Designing a minibinder against PhnH

The target was the phosphonate C-P lyase system protein PhnH from Phascolarctobacterium.

Target sequence: MQKAYEFDFVYDTQAAFRLLLEALSNPGRIVELGPLARKLGGAYAMPLTVAAVLLDNEVSFAVCGSPALAEKITELTLAKTAAVSKADYIFVTENADWQEAVQAAKCGTLRDPHKSATVILCTADLQAGKLQRISGPGIKAVQEIIMCPELQAALGKRDEQEYEYPLGLDFFVLDQRGCLMGIPRKTRIESR

Starting binder sequence: SIIKKFFKEELKEILKQDKEEENYFDKLEYVVFFAYKHFGIDIKYDYDDNESLIEYVEKLIELD

Here is the predicted structure of the unmutated complex.
């Protein structure tokens, strides 16, 4: 017997959206999405919560890693699957190959910079990593954050593309503990 | 759709905030970049002109 969702697709979706915006507006800040994600439940509760907020039948997505997540996103949102290079949203499951996603993702054009992908990177623990210095909008001068290895590597690959604003890729990063952070296209990892 | 309603509400709240806040225009742009996917229209503002972004947001809020 399947459980009905405890997640309210009006009020909980709105609350989750505000948390996502907070994460992008304050890059590197740990935001707790877990209480809302537990109302959806299941193994993919965190990425499904992001999908419930951002995806509907007007948008496309790709999943790197688990095909089961792709099926659940489609069932929940009616969004369309697409190749990584054309998708509006790219979900990368834990331990999946993020390099192809970052390299292939659409980054917008000078005419239409908004036609860029948002990458949702799933990790085991956002706070398992090393201190890194970041800068950009929403950061007063420079901020130190703990950055997990796969995020550090993915952002390194993004920054190697040397996108000129307004082109780029935005990231949401999730862990299994219910934590979320946002790293928008203008956020840079600083050297010393 | 209900997602459009969320975007409009958040855009209205941001417009009320202090425009001199460091990330004011970036917040507007984040919401607009997510919202375009659901309104079914192309973005029509000059990304080098913050006033054009405000004008676009004001028009977007008035759409049904």
């Amino acid at each position: 017997m399947q459980k009905a969702y405890e997640f309210d697709f009006v009020y909980d979706t709105q609350a989750a959206f505000r948390l996502l915006l907070e994460a992008l507006s304050n890059p590197g800040r740990i935001v707790e999405l877990g209480p809302l994600a537990r109302k959806l439940g299941g193994a993919y509760a965190m990425p499904l919560t992001v999908a419930a907020v951002l995806l509907d039948n007007e948008v496309s997505f790709a999943v790197c890693g688990s095909p089961a997540l792709a099926e659940k996103i489609t069932e929940l949102t009616l969004a369309k699957t697409a190749a990584v290079s054309k998708a509006d949203y790219i979900f990368v499951t834990e331990n999946a190959d993020w390099q192809e996603a970052v390299q292939a993702a659409k980054c917008g054009t000078l005419r239409d910079p908004h036609k860029s992908a948002t990458v949702i990177l799933c990790t085991a623990d956002l706070q398992a990593g090393k201190l890194q210095r970041i800068s950009g909008p929403g950061i007063k001068a420079v901020q130190e954050i703990i950055m997990c290895p796969e995020l550090q590597a993915a952002l390194g690959k993004r920054d190697e593309q040397e996108y000129e604003y307004p082109l780029g890729l935005d990231f949401f990063v999730l862990d299994q503990r219910g934590c979320l952070m946002g790293i928008p296209r203008k956020t840079r990892i600083e050297s010393r | 759709s209900i997602i459009k309603k969320f975007f409009k509400e958040e855009l209205k709240e941001i417009l009320k905030q202090d425009k001199e806040e460091e990330n004011y225009f970036d917040k507007l742009e984040y919401v607009v970049f997510f919202a375009y996917k659901h309104f079914g229209i192309d973005i029509k503002y000059d990304y080098d002109d913050n006033e054009s972004l405000i004008e676009y947001v004001e028009k977007l809020i008035e759409l049904d």

All structures and effects on binding described here were predicted by computer, and none was measured at the bench.

1. The first candidate made two edits to the starting binder, which served as the reference: F34V and Y47N. F34, in the binder's second helix, lay among target L24, L54, Y89, T118 and F172, while the loop residue Y47 rested against target Y165 and P166. Predicted affinity decreased, and the reference stood. V34 reached only L54, and N47 only P166. Valine was probably too small for this largely hydrophobic pocket, although the paired edits could not be judged separately.

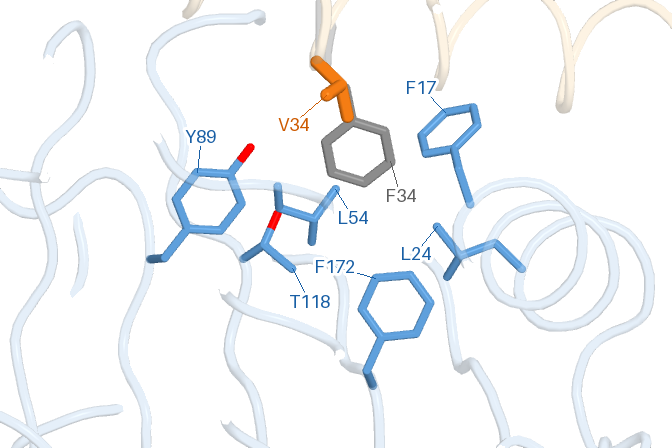
The binder edit F34V with target L24, L54, Y89 and F172, showing the old side chain in gray, the new one in orange and target residues in blue. Only one of the repeated predictions is pictured each time, with dashes for its possible hydrogen bonds; only those that persist from model to model count as bonds in the text.

2. Next came F6L and H38I. F6, in the binder's first helix, touched target T13 and Q14; H38, in the second, formed hydrogen bonds with target D56 and the backbone of L54. The pair was predicted to weaken binding and was dropped. L6 kept only Q14, and I38 found no stable partner. Isoleucine's side chain cannot form hydrogen bonds, which may explain the result, but the smaller residue at position 6 could also have contributed.

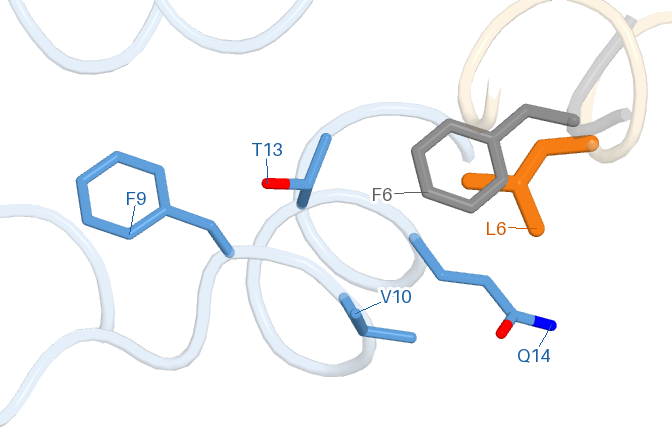
The binder edit F6L beside target T13 and Q14.

3. K27F replaced a lysine in the binder's second helix that leaned against target S25. The edit was predicted to be tolerated, with no clear gain, and was not kept. The ring touched target L21 and L24 as well as S25, while binder Y30 lost its contact with L24. The new hydrophobic contact may simply have displaced an existing one.

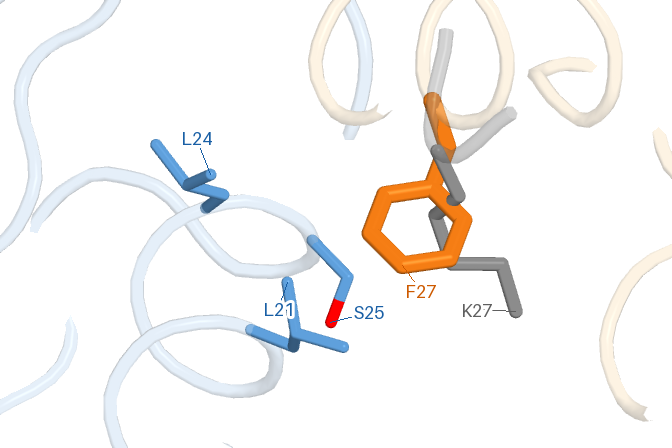
The binder edit K27F with target L21, L24 and S25.

4. This candidate combined two binder loop edits, E22K and Y47L. E22 only grazed target K140, and Y47 lay against target Y165 and P166. It scored level with the reference, which stayed in place. K22 met target G138 and I139, while L47 retained only P166. Either the contact with Y165 mattered little, or the lysine made up for its loss.

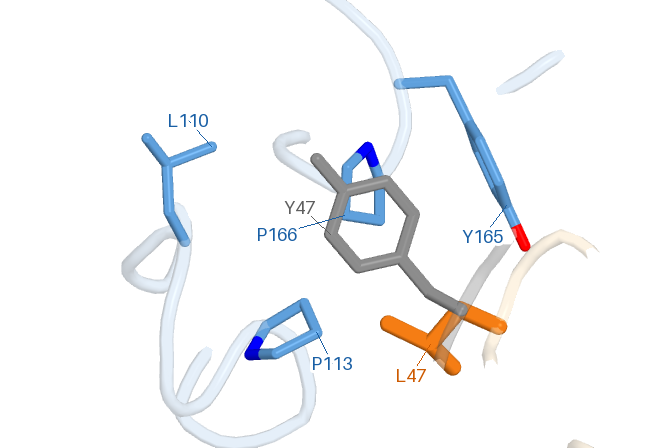
The binder edit Y47L near target Y165 and P166.

5. E10H and K27N were tried together. E10, in the binder's first helix, touched target F17 and formed a salt bridge with R18; K27 contacted target S25. Predicted affinity decreased sharply, and the candidate was discarded. The model could not place this binder with confidence, so there were no reliable contacts to explain the drop or assign it to either edit.

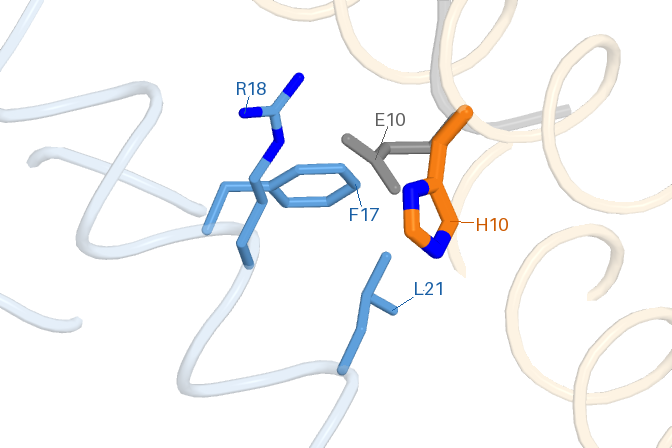
The binder edit E10H with target F17, R18 and L21.

6. Here E10H was paired with F34H, changing both the binder glutamate beside target F17 and R18 and the ring in the pocket around target L24, L54 and F172. Predicted affinity was about unchanged, and neither edit was adopted. H10 touched target L21, H34 contacted L24 and T118, and binder E13 took over the salt bridge to R18. That substitute may have cushioned the loss of E10, while histidine preserved a flat ring in the pocket. E10H therefore was not always damaging in the predictions, which cast suspicion on K27N, or on that particular pairing, in candidate 5.

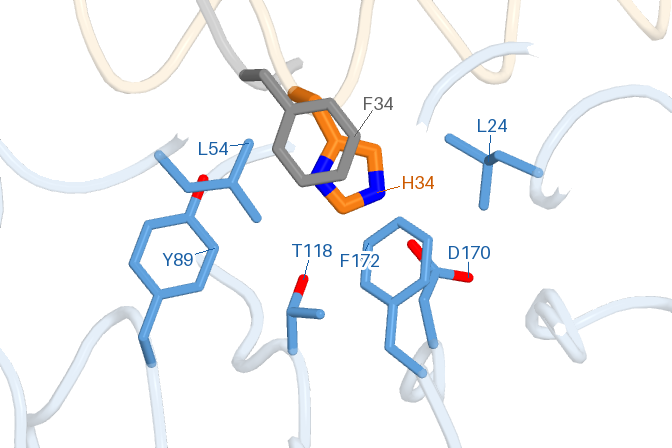
The binder edit F34H among target L24, L54, T118 and F172.

7. Y36Q changed a tyrosine in the binder's second helix that rested on target H114. The candidate scored much like the reference and was set aside. Glutamine still reached H114, suggesting that this contact did not need an aromatic ring. Binder F34 lost touch with target L54, and binder K37 with target D88, at no evident cost.

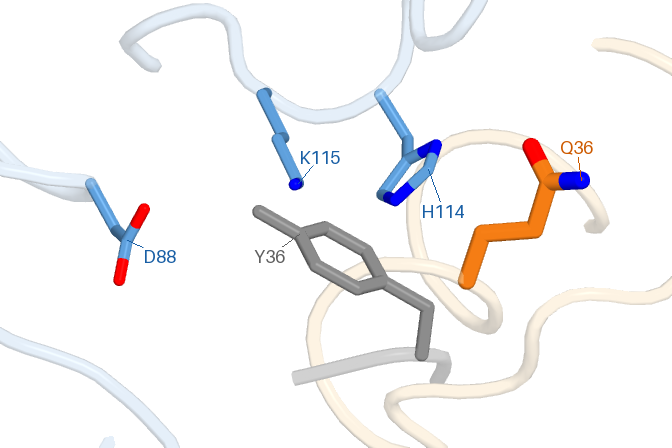
The binder edit Y36Q beside target H114.

8. E10D shortened the binder side chain that lay along target F17 and R18 and paired with the arginine's charge. This edit was predicted to diminish binding, so E10 remained. D10 preserved the salt bridge and the F17 contact but no longer nestled against R18. Binder I3, F6 and F34 also lost contacts, with target D56, T13 and Y89 respectively. Holding the salt bridge with a shorter side chain may have pulled the binder slightly out of position.

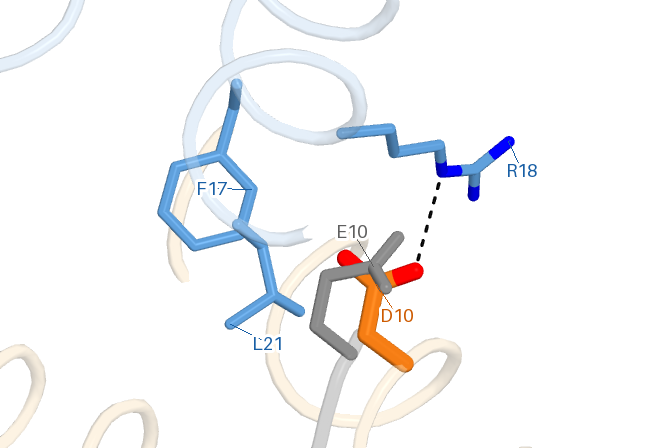
The binder edit E10D with target F17 and R18.

9. F33H and H38L both fell in the binder's second helix. F33 touched target P113, H114 and R185, and H38 made its hydrogen bonds to target D56 and the L54 backbone. Together they were predicted to be damaging, and the reference was retained. H33 stayed against H114 and hydrogen-bonded to R185, while L38 touched target F17. As in candidate 2, an aliphatic residue at position 38 gave up the histidine's polar contacts. That shared loss was a plausible cause, though neither candidate isolated it.

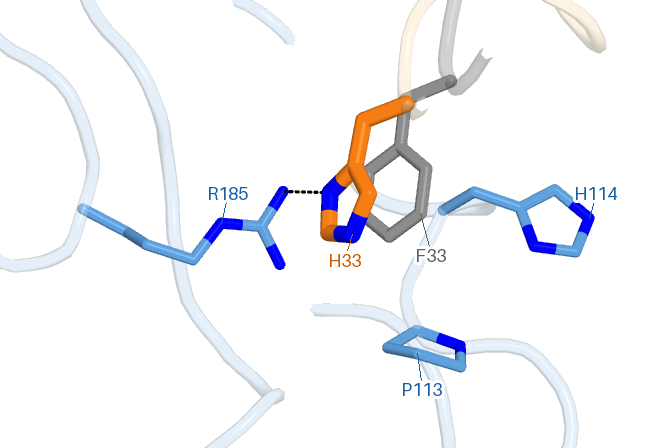
The binder edit F33H with target P113, H114 and R185.

10. V31A and F33R altered the same binder helix, where V31 contacted target L21 and F33 lay against target P113, H114 and R185. Predicted affinity increased, and this candidate became the reference. A31 still touched L21, and R33 formed a salt bridge with target D170, despite sitting near the like charge of R185. Elsewhere, binder E10 gained a hydrogen bond to target Q14, and binder D48 replaced E29 in bonding to target Y165. The smaller alanine might have let the helix settle differently, or the new charge pair might have helped; neither edit could take the credit alone.

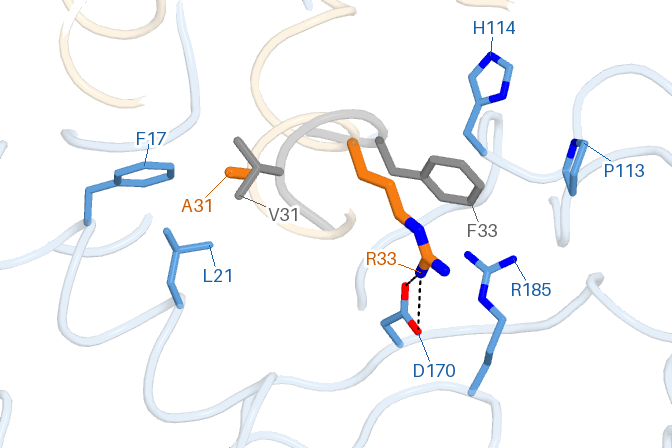
The binder edits F33R and V31A with target L21, H114, D170 and R185.

11. E13N removed a charge from the binder's first helix, at a position that only brushed target R18. The edit was predicted to be neutral and was not carried forward. N13 was just as peripheral. With E10 already supplying the salt bridge, a second acid probably added little.

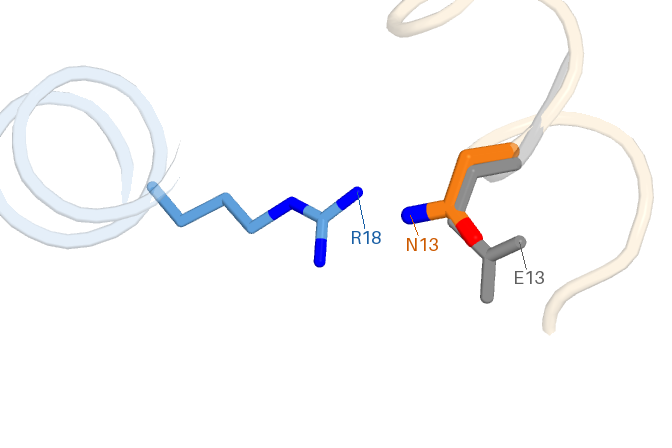
The binder edit E13N near target R18.

12. Y47F removed the hydroxyl from the binder's loop tyrosine, which in the current reference touched target P113 and hydrogen-bonded to H114, including its backbone. Predicted affinity held roughly steady, and the tyrosine stayed. F47 rested against H114 without those bonds. They were apparently worth little, perhaps because water could satisfy the same groups.

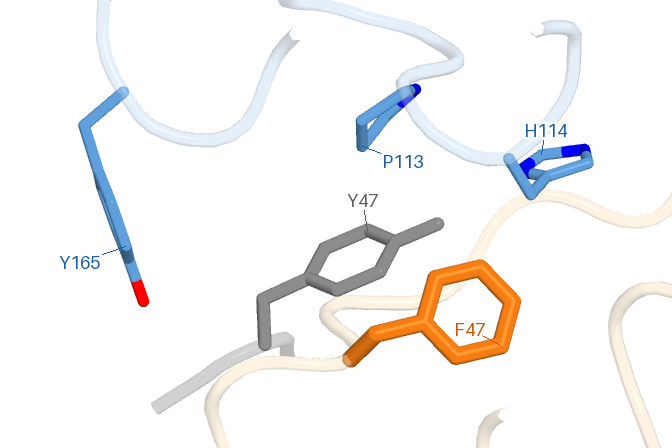
The binder edit Y47F with target P113, H114 and Y165.

13. F7L changed the ring in the binder's first helix that lay against target F17. The candidate scored below the reference and was rejected. L7 still touched F17, so the loss of a partner did not explain the result. A broad aromatic face probably fitted against the target's ring better than a branched leucine could.

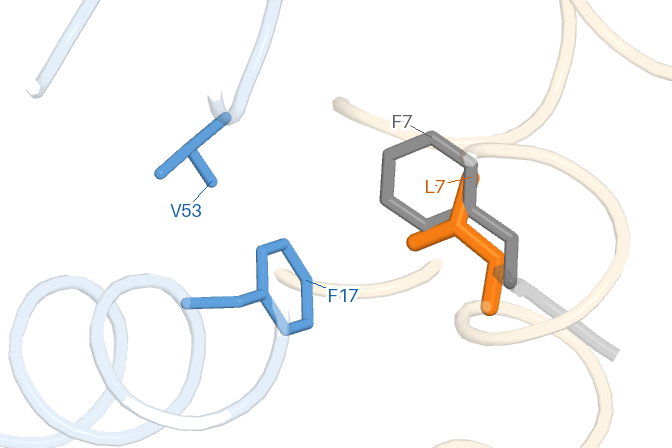
The binder edit F7L with target F17 and V53.

14. R33Y replaced the binder arginine that paired with target D170 and sat close to R185. The edit was predicted to be tolerated but not advantageous, so R33 was kept. Y33 leaned on target H114, and binder I43 gained a contact there too. The salt bridge thus appeared dispensable, perhaps offset by the new packing and relief from charge repulsion. This also left open a role for V31A in the earlier gain.

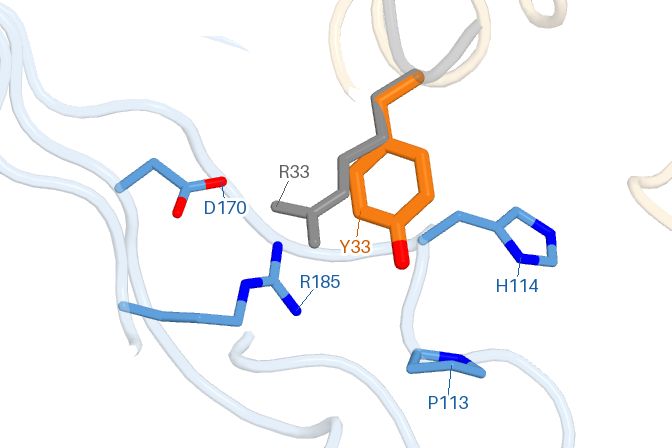
The binder edit R33Y with target H114, D170 and R185.

15. I3K changed an isoleucine near the start of the binder's first helix that touched target D56. It was predicted to strengthen binding, and the candidate became the reference. K3 maintained the D56 contact and added hydrogen bonds to the backbone of target A52 and V53. Binder I43 also gained a contact with target H114, and binder Y47 with target K186. The lysine's amino group probably suited the backbone carbonyls at the end of a target helix, which isoleucine could not satisfy.

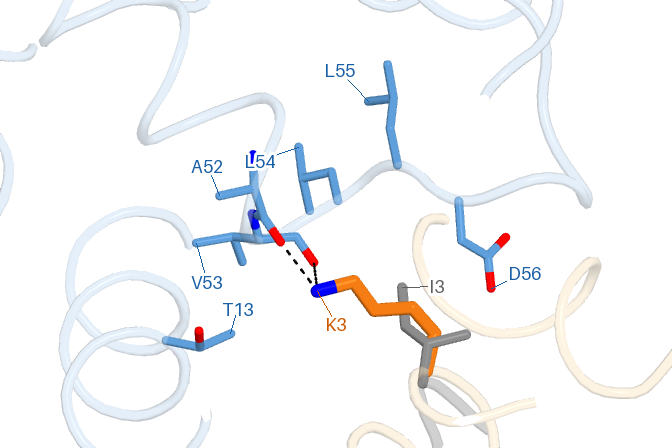
The binder edit I3K with target A52, V53 and D56.

The best design overall carried I3K, V31A and F33R. It scored far above the starting binder, and its interface was predicted with confidence.

Final binder sequence: SIKKKFFKEELKEILKQDKEEENYFDKLEYAVRFAYKHFGIDIKYDYDDNESLIEYVEKLIELD

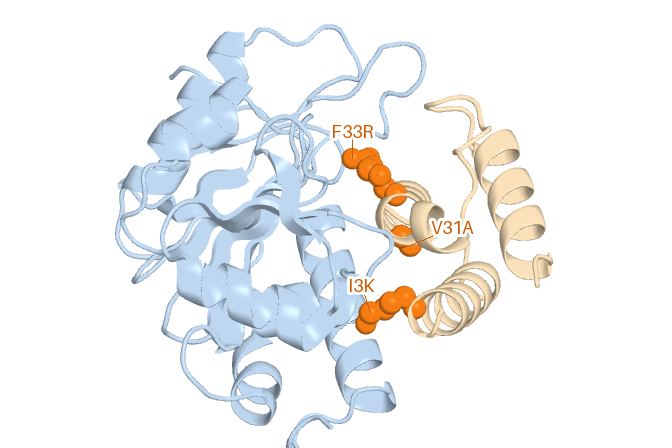
The final complex, with the target in pale blue, the binder in pale orange and the side chains changed from the start as orange spheres.

Against this target, the predictions favored a hydrophobic center flanked by well-placed polar groups. In the final model, binder F6 and F7 met target F17, Y30 lay against target L24 and P184, and F34 occupied the pocket formed by target L24, L54, Y89 and F172. The clearest preferences, from single edits, were lysine over isoleucine at binder position 3 for the target backbone at A52 and V53, phenylalanine over leucine at 7, and glutamate over aspartate at 10, opposite target R18.

Paired edits more tentatively favored a ring at binder positions 6 and 34, a hydrogen-bonding histidine at 38, and alanine at 31 alongside arginine or tyrosine at 33. Positions 13, 36 and 47 tolerated some change, as did 27 with phenylalanine. The predictions argued for avoiding shorter side chains that keep the same partner at 7 and 10, and for caution with valine at 34, aliphatic residues at 38, and K27N combined with E10H.